# Editing a minibinder against a periplasmic binding fold protein

The target was a periplasmic binding fold domain-containing protein from Alphaproteobacteria.

Target sequence: MIGDAANGRVHGEGYRDHVVESRREIQMGVGATRVGAVRRVICASPDYLARRGVPRQPEDLSQHDGISFQGFATAPEWRYRRDGAAFTIEPRPKFAVNTTEAAIQAAIAGIGIIRVLSYQISDQLRSGALDELLTDFAPEPLPVNVIHGPADPLPLKVRCFLDWIVLSLRAQMAY

Starting binder sequence: MEEREVLEFEPFPFGDGDFDVEVRKYRDDDTSYIEVTLRLDDGEELTVVLPAEFDPETILAFIRLLLQ

Predicted starting complex, target first:
Amino acid sequence: MIGDAANGRVHGEGYRDHVVESRREIQMGVGATRVGAVRRVICASPDYLARRGVPRQPEDLSQHDGISFQGFATAPEWRYRRDGAAFTIEPRPKFAVNTTEAAIQAAIAGIGIIRVLSYQISDQLRSGALDELLTDFAPEPLPVNVIHGPADPLPLKVRCFLDWIVLSLRAQMAY
Amino acid sequence: MEEREVLEFEPFPFGDGDFDVEVRKYRDDDTSYIEVTLRLDDGEELTVVLPAEFDPETILAFIRLLLQ
């Protein structure tokens, strides 16, 4: 069992945590099934953009209002690359929410710019309630994987759960 | 070895407690991700690896439906 705090006495938990710590290392040490990929998108409502202008490059975000999400996990830094240089830029924090749905609704209301996963706002992009921004600077899509034991063939119980999870996640991520 | 931030939830019993679910967050280079680990009662594990922005409540609700 992998567990650093709740079940720290499981004999493989520390070793397994370190083995599973990067996606590249995952491919070396265990079996992995690719589900698909998701995109991070930066978006805002047309009303917000009419008032504050459209950012044309990542640096413009410093002049814009941001909606920050304070979920149960720390949000990652936004990194951009241009001419081989890496940098991070985030809009000014103006409004904080603690659910993805609240972040989306605040953005629709014109409060500011959000960063979300593409599948979370597919309806809003389709309807035009939100516009995607800075698309020329978008990072590579992020893979979604299911990790399992290296057995070949997999035990039947594991195969059944794996197939169900993969199908269900792909259906959710289709948007 | 890259620095990892682990956020660990209490196990979530599904049905009659036949398995455990744990949610952890990790950082790998400039990417953070979430692992949702499903432990079966025979010791087998499945882990879904997702970007850190993925809504964990959605995944947990999804797993609950899977196991009904």

All structures and binding effects described here were computed by a model, not measured.

## 1. Met1→Arg and Glu8→Tyr

Adding Met1→Arg and Glu8→Tyr to the binder was predicted to make binding about the same. Neither loop position held a lasting contact with the target, before or after. The pose shifted and binder Phe19 met target Phe161, but the starting design remained the parent sequence.

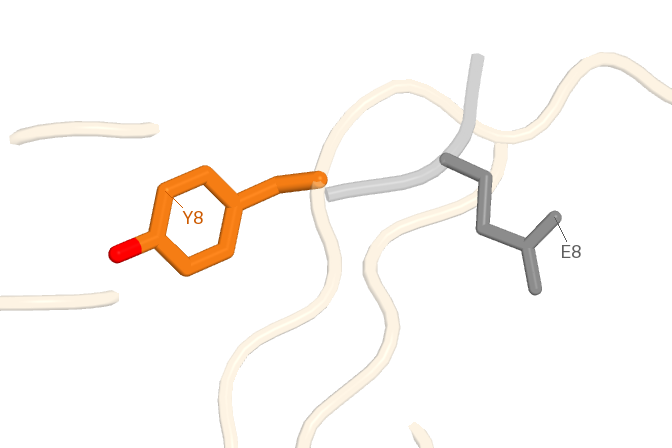
Glu8→Tyr, with the old binder overlaid on the new pose: the old side chain is gray, the new one orange, and target residues, blue in close-ups, are too distant to appear. Dashes in these pictures mark polar contacts in a single prediction; the text counts only contacts that most of the models share.

## 2. Thr31→Glu

In the model, Thr31→Glu appeared to boost binding. On the binder's third strand, threonine had only grazed target Leu142, whereas glutamate lay against target Tyr15 and formed a salt bridge with Arg40. That charge pairing probably helped, though the shifted pose also added a backbone hydrogen bond from binder Glu53 to target Gln120. This mutant became the parent sequence.

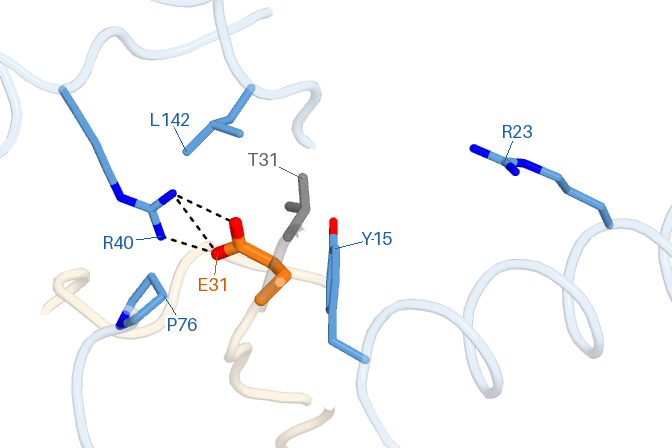
Thr31→Glu, with target Tyr15, Arg23, Arg40, Pro76 and Leu142.

## 3. Thr58→Glu and Leu66→Ala

Here Thr58→Glu and Leu66→Ala, both in the binder's helix, raised predicted binding. Threonine had hardly reached target Gln172, while the longer glutamate hydrogen-bonded to it and to Tyr119. Binder Ala66 kept leucine's contact with target Trp164 but lost Phe161. The hydrogen bonds were a plausible source of the gain, although neither edit was tested alone. Both were carried forward.

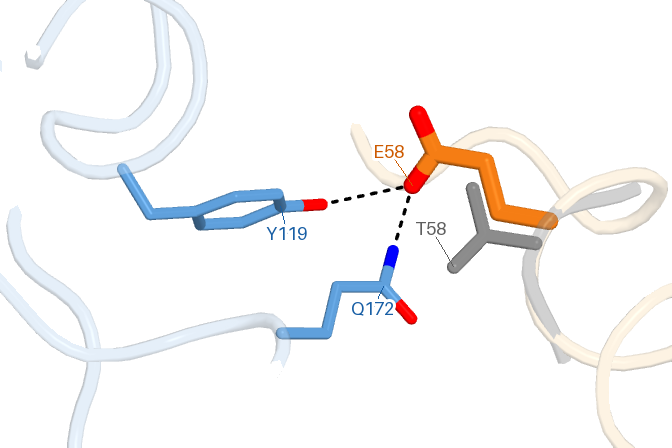
Thr58→Glu, with target Tyr119 and Gln172.

## 4. Ser32→Val and Leu46→Val

With Ser32→Val and Leu46→Val, the binder was expected to bind about as strongly as the parent sequence. Position 32, on the third strand, traded a hydrogen bond to the backbone of target Thr74 for nonpolar contact with Pro76. On the fourth strand, the shorter Val46 kept target Phe161 but lost Val146 and His148. A gain and a loss may have cancelled, and neither edit was kept.

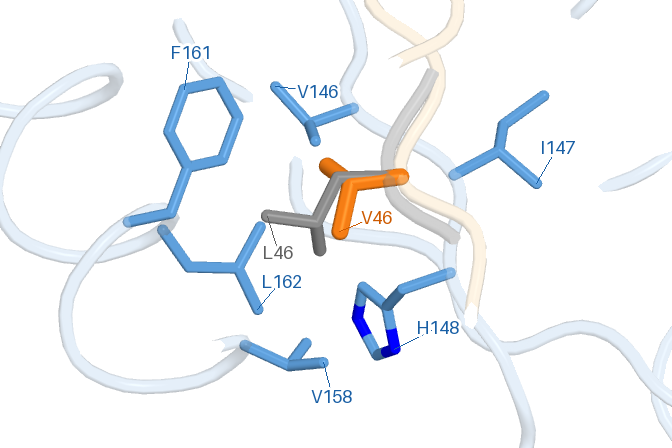
Leu46→Val, with target residues including Val146, His148 and Phe161.

## 5. Phe54→Trp

Phe54→Trp was tried, and modelled binding dropped. In the loop before the binder's helix, phenylalanine had rested against target Tyr119 and Met173. Tryptophan met Val38 instead, and the pose shifted, separating binder Tyr33 and Val49 from target Tyr15. The larger ring apparently did not settle into phenylalanine's place in this sequence, and the edit was discarded.

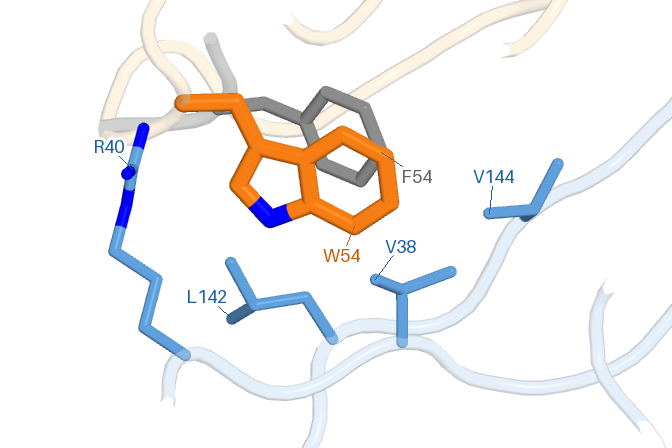
Phe54→Trp, with the old binder overlaid on the new pose, beside target Val38, Arg40, Leu142 and Val144.

## 6. Lys25→Arg and Phe54→Trp

Against the parent sequence, Lys25→Arg with Phe54→Trp was predicted to give a poorer binder. On the second strand, lysine had touched target Phe72 and Ala73 and hydrogen-bonded to the Phe72 backbone. Arginine, despite its matching charge, found no stable partner. Binder Trp54 reached target Val38 and Leu117 but again missed Tyr119 and Met173. Neither edit was retained.

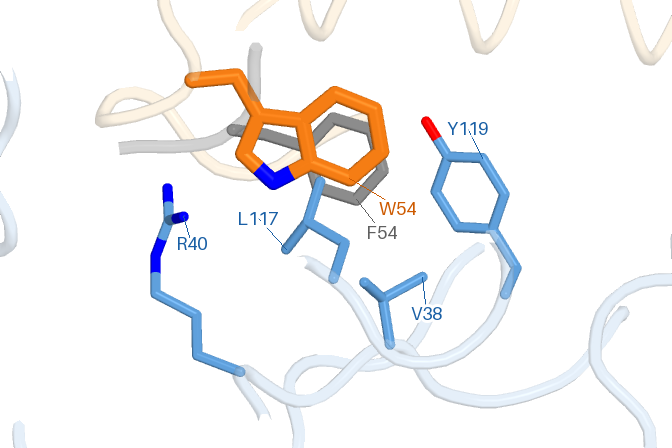
Phe54→Trp, with the old binder overlaid on the new pose, beside target Val38, Arg40, Leu117 and Tyr119.

## 7. Leu46→Gln

Introducing Leu46→Gln was predicted to make binding far weaker. Leucine had sat against target Val146, His148 and Phe161, a largely hydrophobic patch. The mutant could not be placed reliably, so its contacts were unknown, but burying a polar amide there would probably be costly. The parent sequence kept leucine.

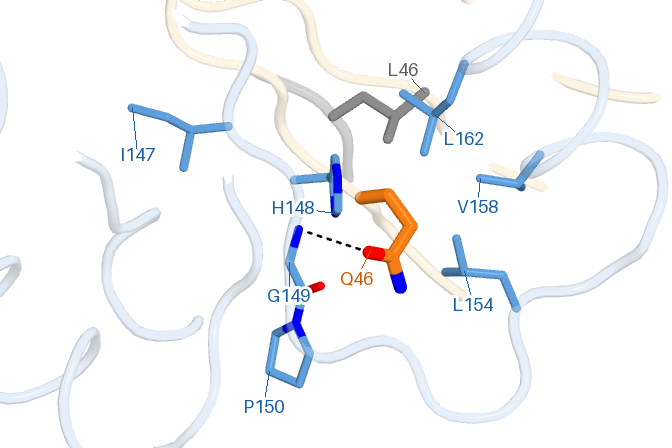
Leu46→Gln, with target residues including Ile147, His148, Val158 and Leu162.

## 8. Leu7→Lys

Leu7→Lys appeared neutral in the model and was not kept. This binder loop position contacted target Phe72 either way, perhaps because lysine's hydrocarbon stem could stand in for leucine. Binder Tyr33 and Val49 lost their contacts with target Tyr15, as in mutant 5, suggesting that those contacts were dispensable.

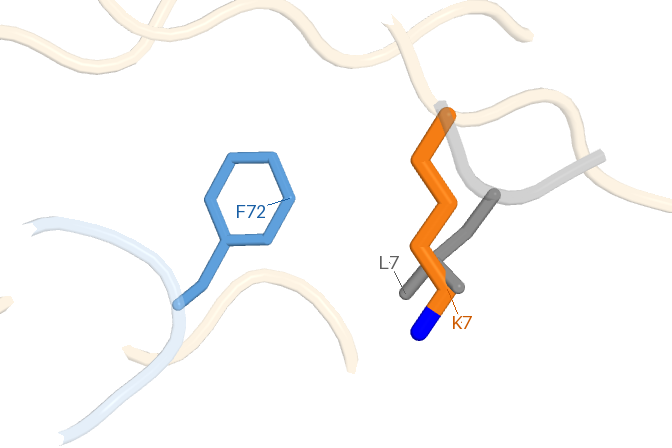
Leu7→Lys, with target Phe72.

## 9. Ser32→Thr and Glu35→Asn

Here Ser32→Thr and Glu35→Asn, both on the third strand, kept predicted binding steady. Threonine, which shares serine's hydroxyl group, preserved the hydrogen bond to the backbone of target Thr74. Binder position 35 went from having no regular partner to brushing target His18. The parent sequence stayed as it was.

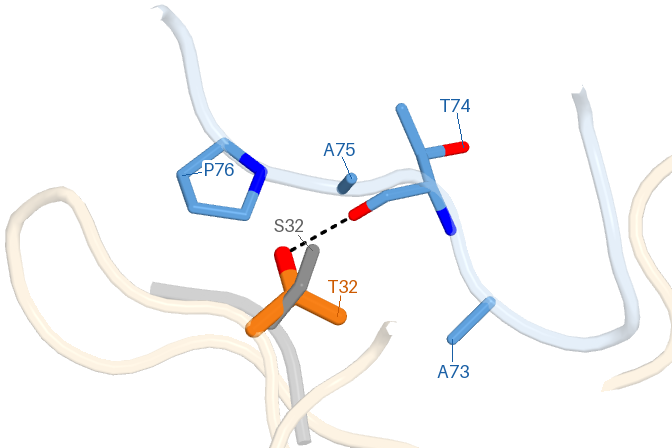
Ser32→Thr, with target Ala73, Thr74, Ala75 and Pro76.

## 10. Leu38→Val and Glu53→Lys

Edited by Leu38→Val and Glu53→Lys, the binder was expected to bind far less strongly. Its third-strand Leu38 had contacted target Phe161 and Ile165, and its loop residue Glu53 had formed salt bridges with target Arg40 and Arg115. No trustworthy pose emerged for the mutant. Repulsion between lysine and the arginines was a likely cause, but shortening Leu38 may also have hurt. Both edits were dropped.

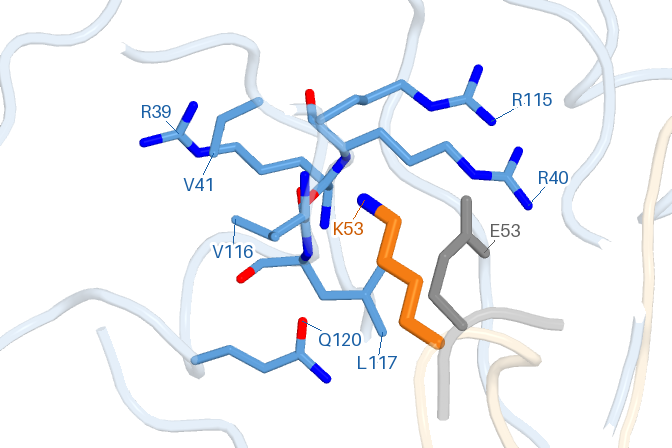
Glu53→Lys, with the mutant overlaid on the earlier pose, near target residues including Arg40, Arg115 and Leu117.

## 11. Phe54→Val

When Phe54→Val was tried, modelled binding rose. Valine only skimmed target Leu117, Tyr119, Gln120 and Met173, so its own contacts did not explain the gain. Elsewhere, binder Leu50 and Ile59 reached target Met173, and binder Phe62 gained a backbone hydrogen bond to target Ser168. The smaller side chain may have let these neighbours move in. This mutant became the parent sequence.

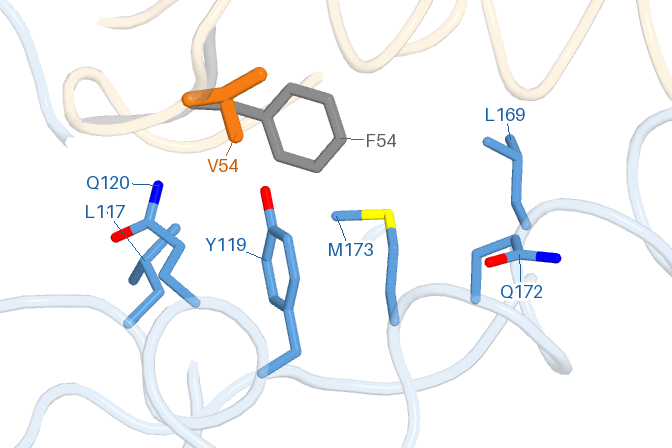
Phe54→Val, with target residues including Leu117, Tyr119, Gln120 and Met173.

## 12. Glu31→Gln

Compared with the parent sequence, Glu31→Gln was predicted to leave binding essentially unchanged. By now binder Glu31 made only a glancing contact with target Arg79, and glutamine made none that lasted. With the earlier salt bridge already absent, removing the charge presumably cost little. Glutamate stayed.

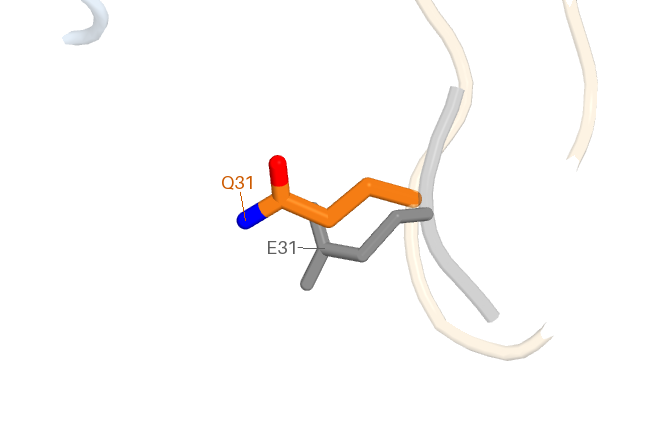
Glu31→Gln, with the old binder overlaid on the new pose and no target residue near enough to draw.

## 13. Asp28→Asn

Adding Asp28→Asn was expected to make little difference to binding. On the binder's second strand, aspartate had no consistent target contact, and asparagine just reached target Val10 and Gly14. The shifted pose exchanged some contacts elsewhere without a net benefit, and the edit was left behind.

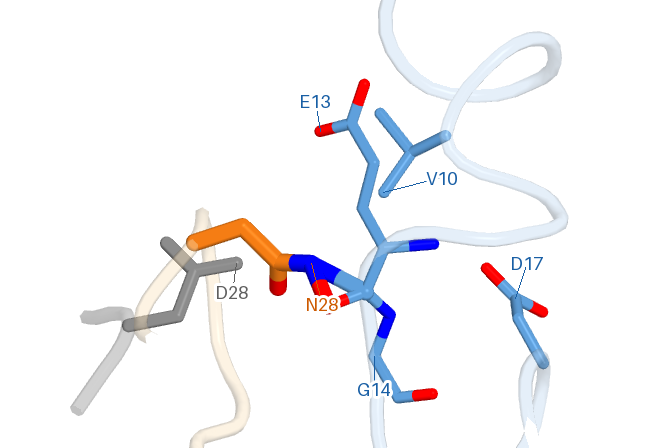
Asp28→Asn, with target Val10, Glu13, Gly14 and Asp17.

## 14. Tyr33→Trp and Leu65→Ala

According to the model, Tyr33→Trp with Leu65→Ala appeared to strengthen binding. On the third strand, tyrosine had lacked a stable partner, whereas the broader tryptophan lay against target Arg16 and Val19. In the helix, alanine gave up leucine's faint contact with target Gln172. The pose also moved, pairing binder Glu35 with target Arg23 in a salt bridge. Neither edit could be credited alone, and both entered the parent sequence.

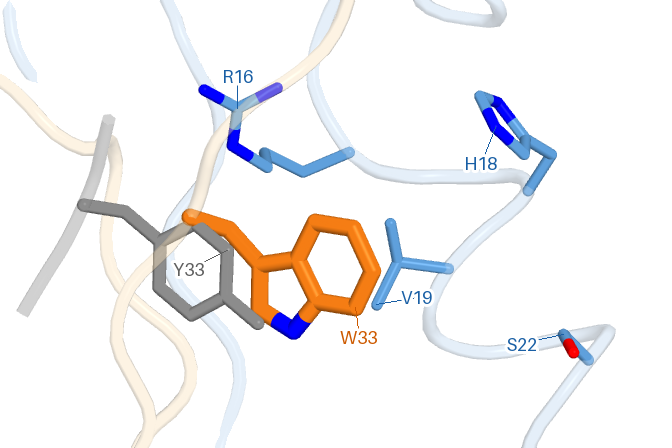
Tyr33→Trp, with target Arg16, His18, Val19 and Ser22.

## 15. Leu46→Val and Val54→Trp

Here Leu46→Val and Val54→Trp sharply lowered predicted binding. Binder position 46 kept target Phe161 but lost His148 and Leu162. Position 54 added target Leu117 to Val38 and Tyr119, while binder Ile59 parted from target Met173. Val46 had been tolerated in mutant 4, and Trp54 had hurt in mutant 5, so the shortened side chain could not simply take the blame. Neither edit was kept.

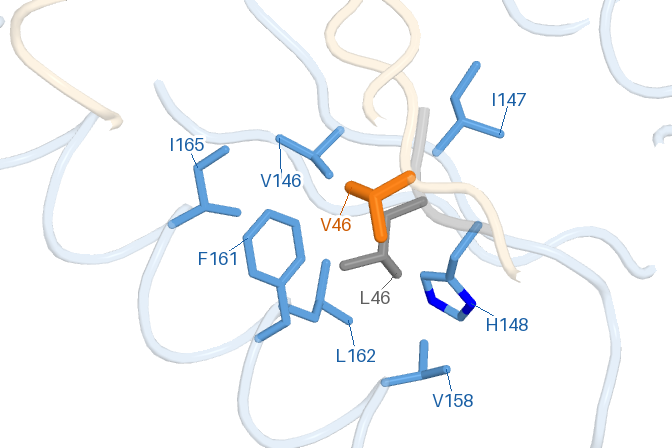
Leu46→Val, with target residues including His148, Phe161 and Leu162.

## 16. Ser32→Val and Val54→Trp

With Ser32→Val and Val54→Trp, the binder was predicted to bind more strongly. Serine had no longer held a steady contact, and valine met target Pro76. Tryptophan kept target Val38 and Tyr119, added Leu117, Val144, Leu169 and Met173, and hydrogen-bonded to Tyr119. Binder Val23 and Lys25 also returned to target Phe72.

Every earlier mutant with Trp54 had fared worse, so the ring's fit probably depended on the surrounding sequence and pose. Val32 may have helped set that pose, though it was never tested alone. Both edits were kept.

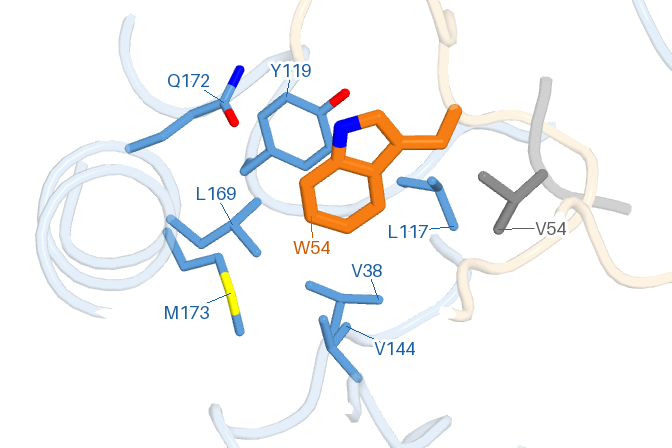
Val54→Trp, with target residues including Val38, Leu117, Tyr119, Val144, Leu169 and Met173.

## What this target wants from a binder

Mutant 16 was the best design overall, with a confidently modelled interface and far better predicted binding than the start. It carried Thr31→Glu, Ser32→Val, Tyr33→Trp, Phe54→Trp, Thr58→Glu, Leu65→Ala and Leu66→Ala.

Final binder sequence: MEEREVLEFEPFPFGDGDFDVEVRKYRDDDEVWIEVTLRLDDGEELTVVLPAEWDPEEILAFIRAALQ

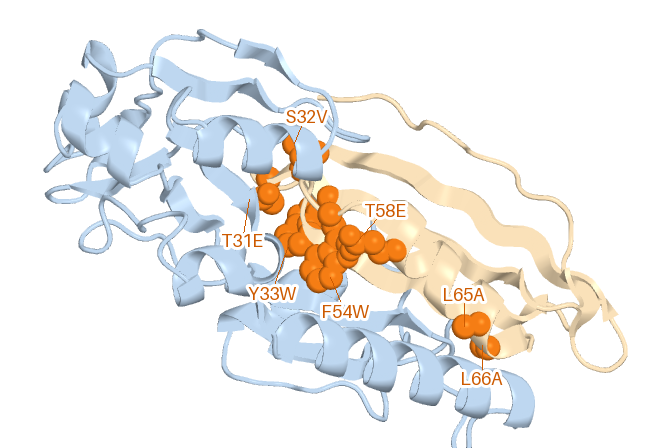
The final complex, with the target pale blue, the binder pale orange and side chains that differ from the start as orange spheres.

The predictions favored a binder whose fourth strand paired with the target's edge, through backbone hydrogen bonds from binder Thr47 and Val49 to target Ile147 and Asn145. Beside that pairing, binder leucines 38, 40 and 46 covered the hydrophobic surface around target Phe161. Binder Val23, Lys25 and Val32 held the target loop spanning Phe72 to Pro76.

They also favored glutamates at binder positions 31 and 53, facing target Arg40 and, for Glu53, Arg115, and another at 58 within hydrogen-bonding reach of target Tyr119 and Gln172. Binder position 54 faced a largely hydrophobic site, where valine helped on its own and tryptophan helped only in the final combination. Tryptophan at 33 and alanines at 65 and 66 accompanied gains, but only as parts of paired edits.

The predictions argued most directly against a polar side chain at binder position 46. Paired edits also cautioned against a positive charge at 53, shortening the leucines at 38 or 46, and replacing Lys25. A bulky ring at 54 was favored only when the rest of the binder let it reach target Tyr119, Leu169 and Met173 together.